# A nanobody against a Clostridium phage tail protein

How does a protein grip a surface where acidic side chains, small polar groups and exposed hydrophobic residues lie close together? Covering a hydrophobic group is usually favorable, but covering a charge strips away water that something must replace. That was the problem posed by this site on a phi13 family phage major tail protein from Clostridium.

The target sequence: MAEARKKQGCRSCMVAFWNEEGTEFLAPEPIKDLEELQYQYTYAEGNNYADNVQNIYVKKPTGANITLTFSDIKSKLAAKMLGKKNKKGGTTTNVKDQPPRVAILFQETYSDGSYENKVFYNVKLSMDENSNKTAGENIEFTSKTITGRALPFSNGTVDGDIDFSLDSADPDVDTNKLQKFFEKVRFLDEEVA

The starting nanobody: QVQLVETGGGLVQPGGSLRLSCTASPFSINYGSMNWVRQAPGKGLEWLSRIAPIRGITKYADSVKGRFTISRDNAKNTLYLQMNSLQPDDTAVYFCARVLYDFNKKDLAVDSWGQGTQVTVSS

Computed backbone of the complex, before any changes:
């Protein structure tokens, strides 16, 4: 049998902010000093009652948990992603901090050399304090994590999309959109020249 | 059935050099943060170095900075630790470890450990 391709990790990670009017995404910017990006979809589970019979299991996606791991979090970009003030290398934690909604773009690579270009459209990030110790080992790693939620996104073109992806292994993939994926935030029905 | 296998340990004189290897299977060494950790006799675990998957950003504990170099060879799916200027207090069992964020624990955690390889530095 053909082996299922195995995930090898995420690369080419970028963040895109909204313009001041909140009407469109600005050009994506590389997330420098990023060590790793991980994500996990979340679901709401429930029974669906059809014809007065309970037994239809329904698993509806609600979003995704996203984690960005850094060696250290000290850049202007990291402060902007968290909605924090940054001045001359100084950063505050303020009770009024409001992290902006951002798009997170990345490439997920696979063992067979294929890849998947992906964007989460509506992500809110926060920095939760971590010990960075492994359970039971008492080892302290110096990595820092920023965590967040990707939520459904709607605009005039899409309604309720959590993400969009293009798979290089799909023989029908839109190769122009695949190749230009990281130039801007892309949408399924968008025409790319 | 994730396996990490360390090799390259042995006896070396003070001031000497040694290169440890850690071969991973079935996952790529570019998935997760790859780390070196050691345990000296009668002591706890000490983190030494890591190499991250995305851009290969490396970090070192102060105790080994400048003497040890972490690297990887993707074609061989192998992680390395080049150890120079070894001294007797570098004597330890050296482990490689993969670290991933664990969404249930909401923290970084060791996903996999190797079996360890003994390094002994003595005259």
């Amino acid at each position: 049998m053909a082996e299922a391709r195995k995930k090898q990790g995420c690369r080419s990670c970028m963040v895109a902010f909204w313009n001041e009017e909140g009407t469109e995404f600005l050009a994506p910017e590389p997330i420098k000093d990023l060590e790793e990006l991980q994500y996990q979809y979340t679901y709401a589970e429930g029974n669906n009652y059809a014809d007065n019979v309970q037994n239809i299991y329904v698993k509806k996606p609600t979003g995704a948990n996203i984690t960005l791991t850094f060696s250290d979090i000290k850049s202007k970009l990291a402060a902007k992603m968290l909605g924090k003030k940054n001045k001359k290398g100084g950063t505050t934690t303020n009770v009024k901090d409001q992290p902006p909604r951002v798009a997170i773009l990345f490439q997920e690579t696979y063992s067979d050399g294929s890849y998947e270009n992906k964007v989460f459209y509506n992500v809110k990030l926060s920095m939760d304090e971590n010990s960075n110790k492994t359970a039971g080992e008492n080892i302290e790693f110096t990595s820092k994590t920023i965590t967040g939620r990707a939520l459904p996104f709607s605009n005039g073109t899409v309604d309720g999309d959590i993400d969009f992806s293009l798979d290089s292994a799909d023989p029908d993939v839109d190769t122009n959109k695949l190749q230009k994926f990281f130039e801007k935030v892309r949408f399924l029905d968008e025409e790319v020249a | 059935q994730v396996q990490l296998v360390e090799t390259g340990g042995g006896l070396v004189q003070p001031g000497g050099s040694l290169r440890l290897s850690c071969t991973a299977s079935p996952f790529s060494i570019n998935y997760g943060s790859m780390n070196w950790v050691r345990q000296a006799p009668g002591k706890g675990l000490e983190w030494l170095s890591r190499i991250a998957p995305i851009r290969g950003i490396t970090k070192y504990a102060d105790s080994v900075k400048g003497r040890f170099t972490i690297s990887r060879d993707n074609a061989k799916n192998t992680l390395y630790l080049q150890m120079n200027s070894l001294q007797p207090d570098d004597t330890a069992v050296y482990f490689c470890a993969r670290v991933l964020y664990d969404f249930n624990k909401k923290d970084l955690a060791v996903d996999s450990w190797g079996q360890g390889t003994q390094v002994t530095v003595s005259s």

Every structure here was computed, and every effect on binding was a prediction drawn from the modeled interface, with nothing measured. Residues are numbered sequentially along each chain, without an antibody numbering scheme. Each step was made on the best design so far, which I will call the baseline.

## CDR1 and the contacts around target F141

Step 1 was S33H, and with it in place the binder was predicted to outperform the starting design. In CDR1, serine had only grazed target E36. Histidine reached far enough to hydrogen-bond with target E35 and E36 and to rest against E35. Those bonds probably outweighed packing lost elsewhere, including that of binder W47 on target F141. The change was carried forward.

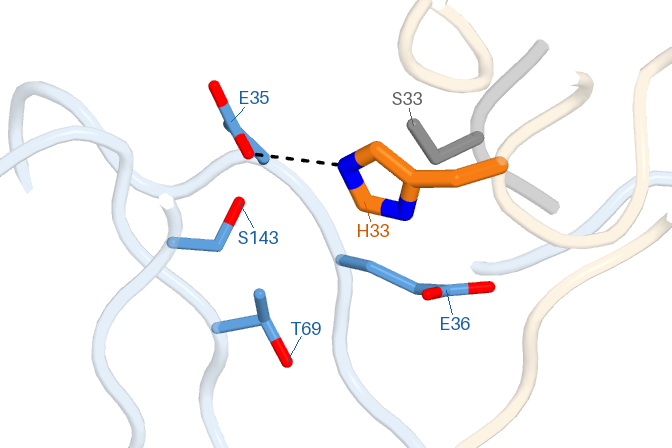
S33H beside target E35 and E36, with the old side chain gray, the new one orange and target residues blue. Only one of the repeated predictions is pictured each time, with dashes for its possible hydrogen bonds; the description keeps to bonds found in a majority of the models.

For the V99P+L108I variant of step 2, predicted affinity declined sharply. Both CDR3 residues had leaned on target F141, and the variant could not be placed reliably on the target. Proline may have distorted the base of the loop, but this step could not separate the two changes.

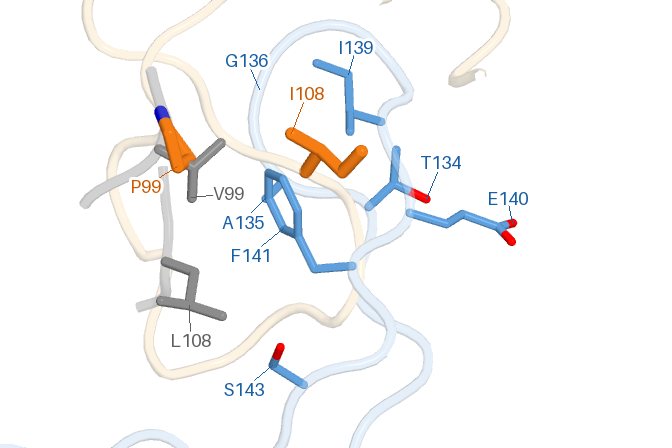
V99P+L108I laid onto the baseline pose, near target I139, F141 and S143.

In the Y31H variant of step 3, computed recognition of the target was essentially intact. The CDR1 tyrosine had touched target K7 and Q8, while the smaller histidine kept only Q8. The K7 contact therefore seemed dispensable, but with no clear gain, the baseline kept tyrosine.

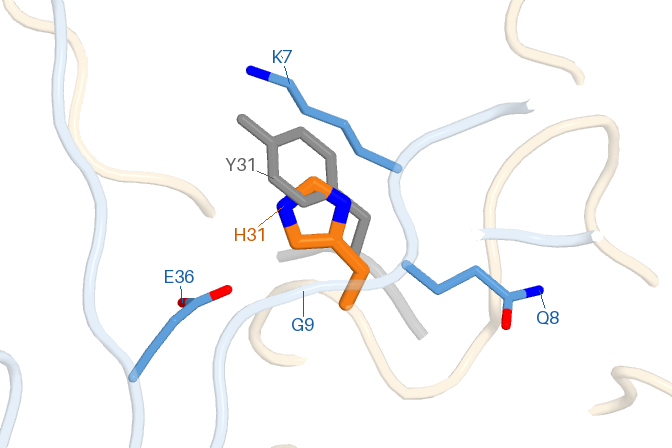
Y31H with target K7, Q8 and G9.

Modeling suggested that, upon G32Y in step 4, the binder lost affinity. The glycine backbone in CDR1 had hydrogen-bonded to target E36. Tyrosine instead lay against target Q8 and bonded to its backbone, while binder P53 lost contact with E36. The new contacts apparently did not repay the ones they displaced.

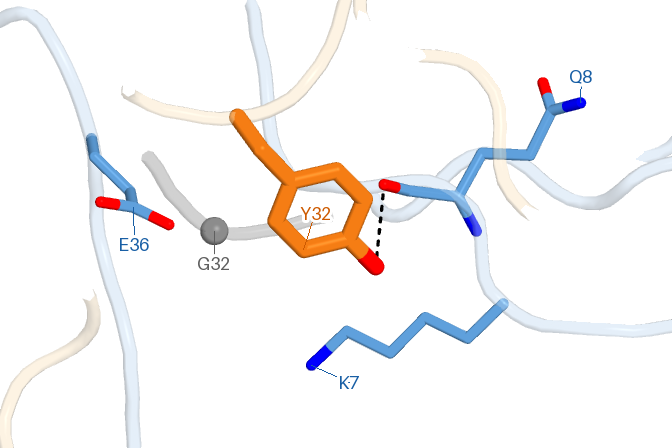
G32Y with target K7, Q8 and E36.

## CDR2 and CDR3 across the target's strands and loops

Step 5 introduced K59H+V110E, and the binder was predicted to underperform the baseline by a wide margin. K59 in CDR2 had hydrogen-bonded to target T142, and V110 in CDR3 had sat at the edge of target I139 and F141. No dependable complex emerged. A carboxylate beside those hydrophobic residues was a plausible cause, although losing the lysine could also have mattered.

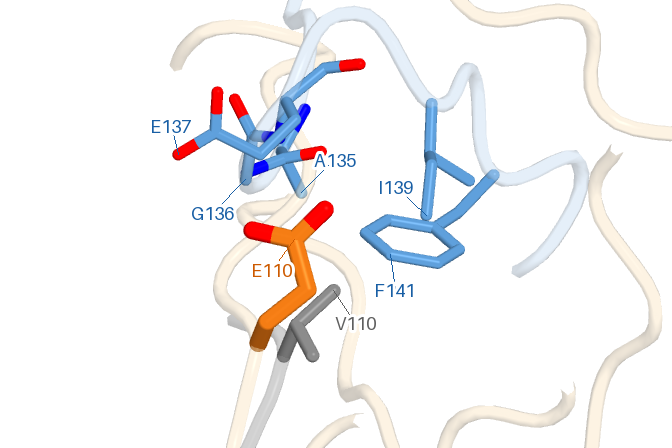
V110E laid onto the baseline pose, near target E137, I139 and F141.

For V99P+F103P, step 6, computed affinity fell steeply. Binder V99 had contacted target F141, while F103 had spread its ring over the target's strands at Q38, Y39, Q40, N65 and T67. The variant's position was uncertain. Together, the prolines removed an aromatic surface and constrained the CDR3 backbone, and either effect might have been costly.

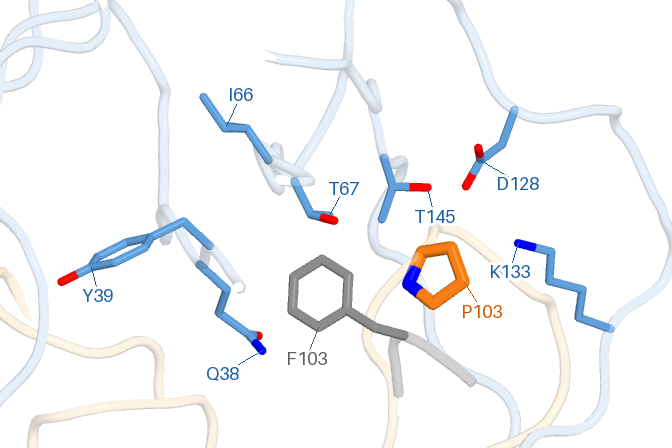
F103P laid onto the baseline pose, near target Q38, Y39 and T67.

In the L108W variant of step 7, predicted recognition was poorer. The CDR3 leucine had rested on target F141. Tryptophan kept that contact, reached target T69 and hydrogen-bonded to T145, while binder Y101 lost touch with target T147. The bulky ring may have disturbed its neighbors, but the contacts alone did not explain the decline.

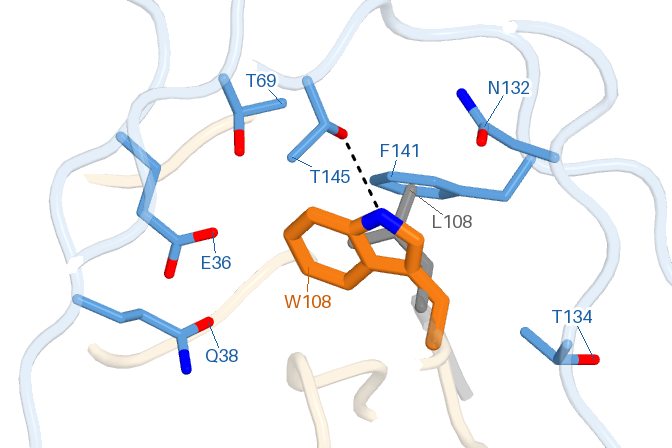
L108W with target T69, F141 and T145.

Upon I54M+V99L in step 8, the modeled binder lost affinity. In CDR2, I54 had only skimmed target C10 and R11, whereas methionine lay against target E35 and made a backbone hydrogen bond to it. Leucine at 99 still met target F141. However, binder H33 lost its bonds to target E35 and E36, and framework V37 left target I139. These indirect losses may have been responsible, though neither change was tested alone.

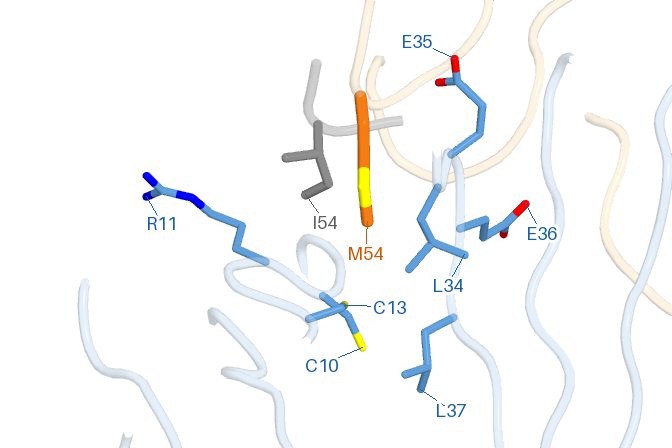
I54M with target C10, R11, L34 and E35.

With N35W+R55Y in place at step 9, the binder was expected to underperform the baseline. Binder N35 had brushed target F141, and tryptophan covered T134, I139 and F141. Position 55 in CDR2 stayed peripheral, near target I31 and L34. Meanwhile, binder V37 and W113 lost target I139, and V99 lost F141. One reading was that tryptophan crowded out residues already covering this patch.

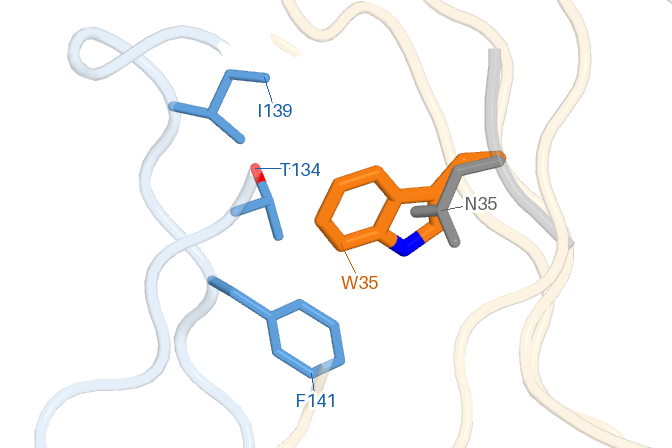
N35W with target T134, I139 and F141.

For the R50W+Y101N variant of step 10, predicted affinity dropped far below the baseline. R50 in CDR2 had formed a salt bridge with target E35 and a hydrogen bond with S143. Y101 in CDR3 had lain across target T67, T145 and T147, with its backbone bonded to Q38. The pair removed both a complementary charge and a broad ring, and no trustworthy arrangement was found.

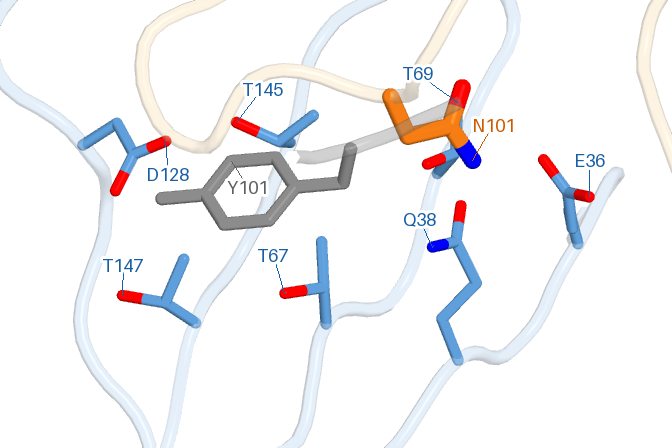
Y101N laid onto the baseline pose, near target Q38, T67, T145 and T147.

In the Y101T variant of step 11, computed recognition was much poorer. Again the binder could not be positioned with confidence, but here a single change was responsible. Threonine kept a hydroxyl and could in principle make the same backbone bond to target Q38. What it probably lacked was tyrosine's reach and flat face over the target's threonines.

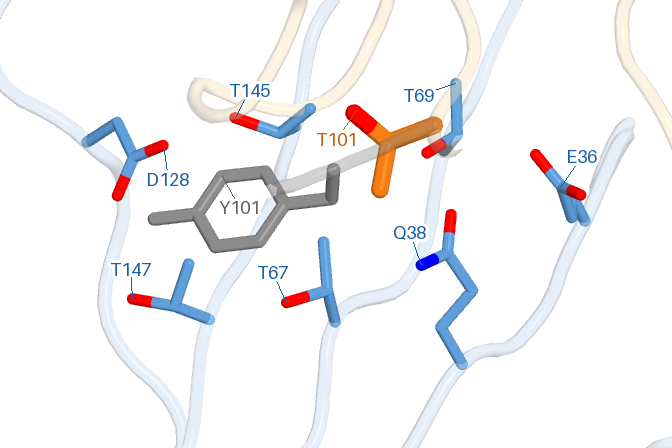
Y101T laid onto the baseline pose, near target Q38, T67, T145 and T147.

## Around target Q8, E35 and E137

Modeling suggested that, upon N30S+D107R in step 12, the binder gained affinity. In CDR1, N30 had hardly reached target Q8, while serine hydrogen-bonded to its backbone. In CDR3, D107 had rested against target K133, while arginine formed a salt bridge with E137. Binder I54 also recovered its backbone pairing with target E35. Either change could have supplied the gain, and both joined S33H in the baseline.

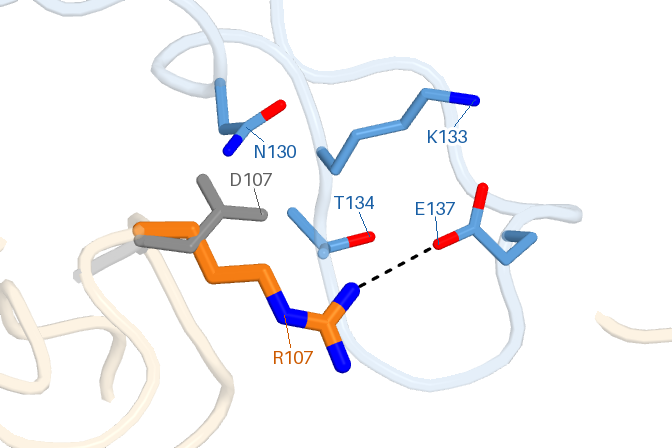
D107R with target K133, T134 and E137.

With H33S+P53S in place at step 13, the binder was predicted to outperform that baseline. Returning to serine at 33 gave up histidine's bonds to target E35 and E36. In CDR2, P53 had simply pressed against those glutamates, whereas serine made a backbone-to-backbone hydrogen bond with E35. Binder I57 also picked up target D33.

Proline has no backbone NH to donate, so replacing it may have let CDR2 pair more fully with the target strand, making histidine's help unnecessary. Neither change was isolated in this setting, and both were carried forward.

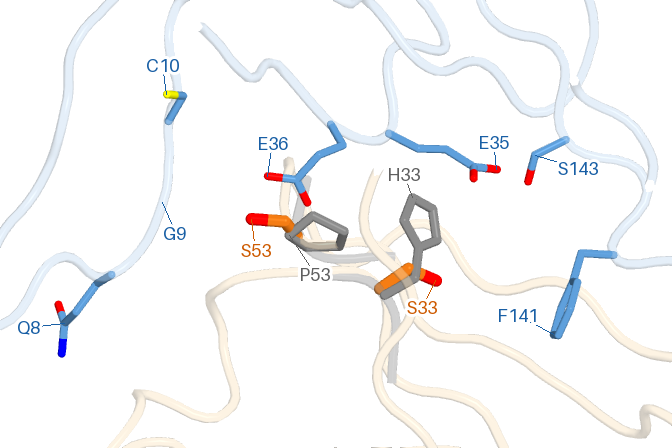
H33S+P53S with target C10, E35, E36 and F141.

## The base of CDR3 and the edge of CDR2

For the V99E variant of step 14, computed affinity declined severely. Glutamate touched target F141 just as valine had, so the contact survived while its chemistry changed. The likely cost was drawing a charged group out of water and setting it against a hydrophobic ring.

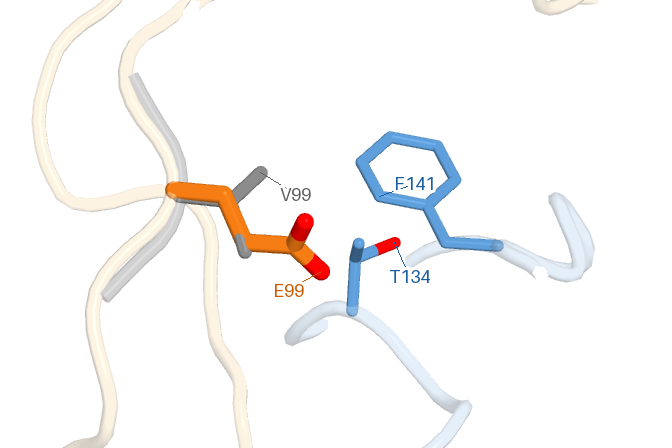
V99E with target T134 and F141.

In the S53D+R107F variant of step 15, predicted recognition was far poorer. Aspartate lost serine's backbone bond to target E35 and brought a negative charge close to E36. Binder R107, which in this baseline lay against target A135 without its earlier salt bridge, gave way to a phenylalanine making the same contact. Repulsion combined with the lost bond offered an explanation, although R107F could have contributed.

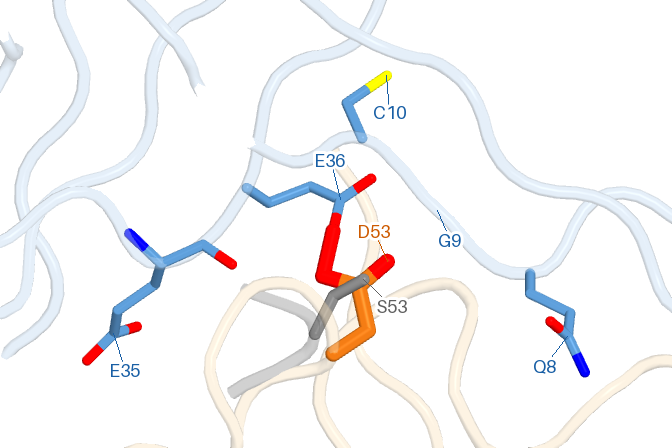
S53D with target C10, E35 and E36.

Modeling suggested that, upon R50H+R107N in step 16, the binder roughly retained its affinity. Histidine hydrogen-bonded to target E35, replacing arginine's salt bridge there and its bonds to T142 and S143. Asparagine traded contact with target A135 for bonds to the backbone of N130 and K133. Neither arginine seemed essential, though a gain at one position might have masked a loss at the other. The baseline stayed as it was.

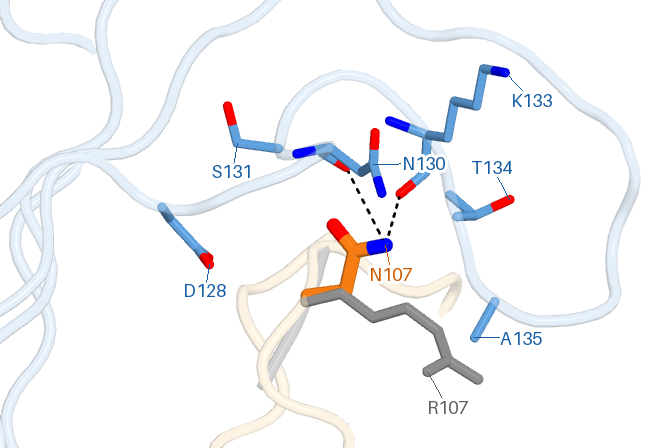
R107N with target N130, K133 and A135.

With S53E in place at step 17, the binder about matched the baseline in predicted binding. Glutamate also sat near target E36, but it preserved the backbone bond to E35, touched G9 and bonded to the backbone of C10. These contacts may have offset both the repulsion and the loss of binder G32's bond to target E36. A negative charge at 53 could therefore be tolerated, although serine was kept.

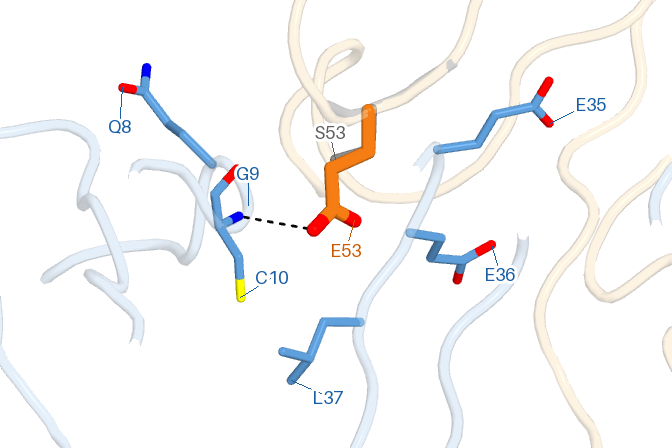
S53E with target G9, C10, E35 and E36.

## The whole interface

The best design came from step 13. It differed from the start by N30S+P53S+D107R, with position 33 back at serine. Its predicted binding was far better than that of the start, and its interface was modeled with confidence.

The final sequence: QVQLVETGGGLVQPGGSLRLSCTASPFSISYGSMNWVRQAPGKGLEWLSRIASIRGITKYADSVKGRFTISRDNAKNTLYLQMNSLQPDDTAVYFCARVLYDFNKKRLAVDSWGQGTQVTVSS

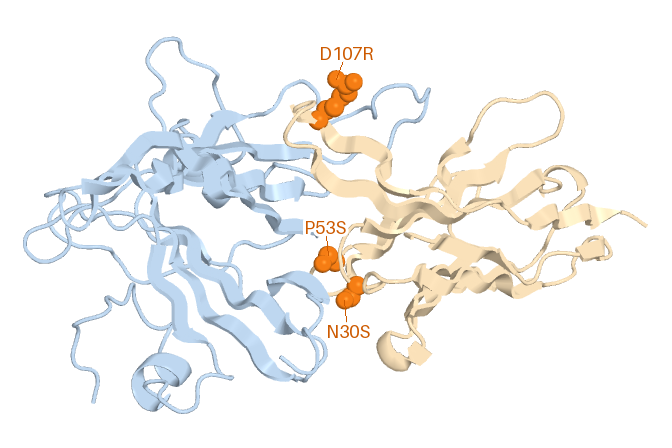
The final complex, with the target pale blue, the binder pale orange and side chains that differ from the start as orange spheres.

So what did this target want from a binder? Over its strands, the predictions favored aromatic side chains in CDR3, with Y101 on the target's threonines and F103 across Q38 to Q40. The evidence was firmer for Y101, which was changed alone. Around target I139 and F141, they favored a compact, nonpolar valine at binder position 99, alongside V110 and framework V37, L45, W47 and W113. Nearby, leucine suited position 108 better than tryptophan.

Along target E35 and E36, the favored design made backbone hydrogen bonds through G32, S53 and I54, and offered a hydrogen-bond donor at position 50. At the margins, it had a small polar serine at 30 and arginine at 107, where asparagine was tolerated in combination with R50H.

The predictions disfavored negative charge beside the hydrophobic patch, variants with proline in CDR3, and a short side chain at 101. They also went against variants with bulky rings at binder positions 32, 35 or 108, where new contacts came at the expense of existing ones.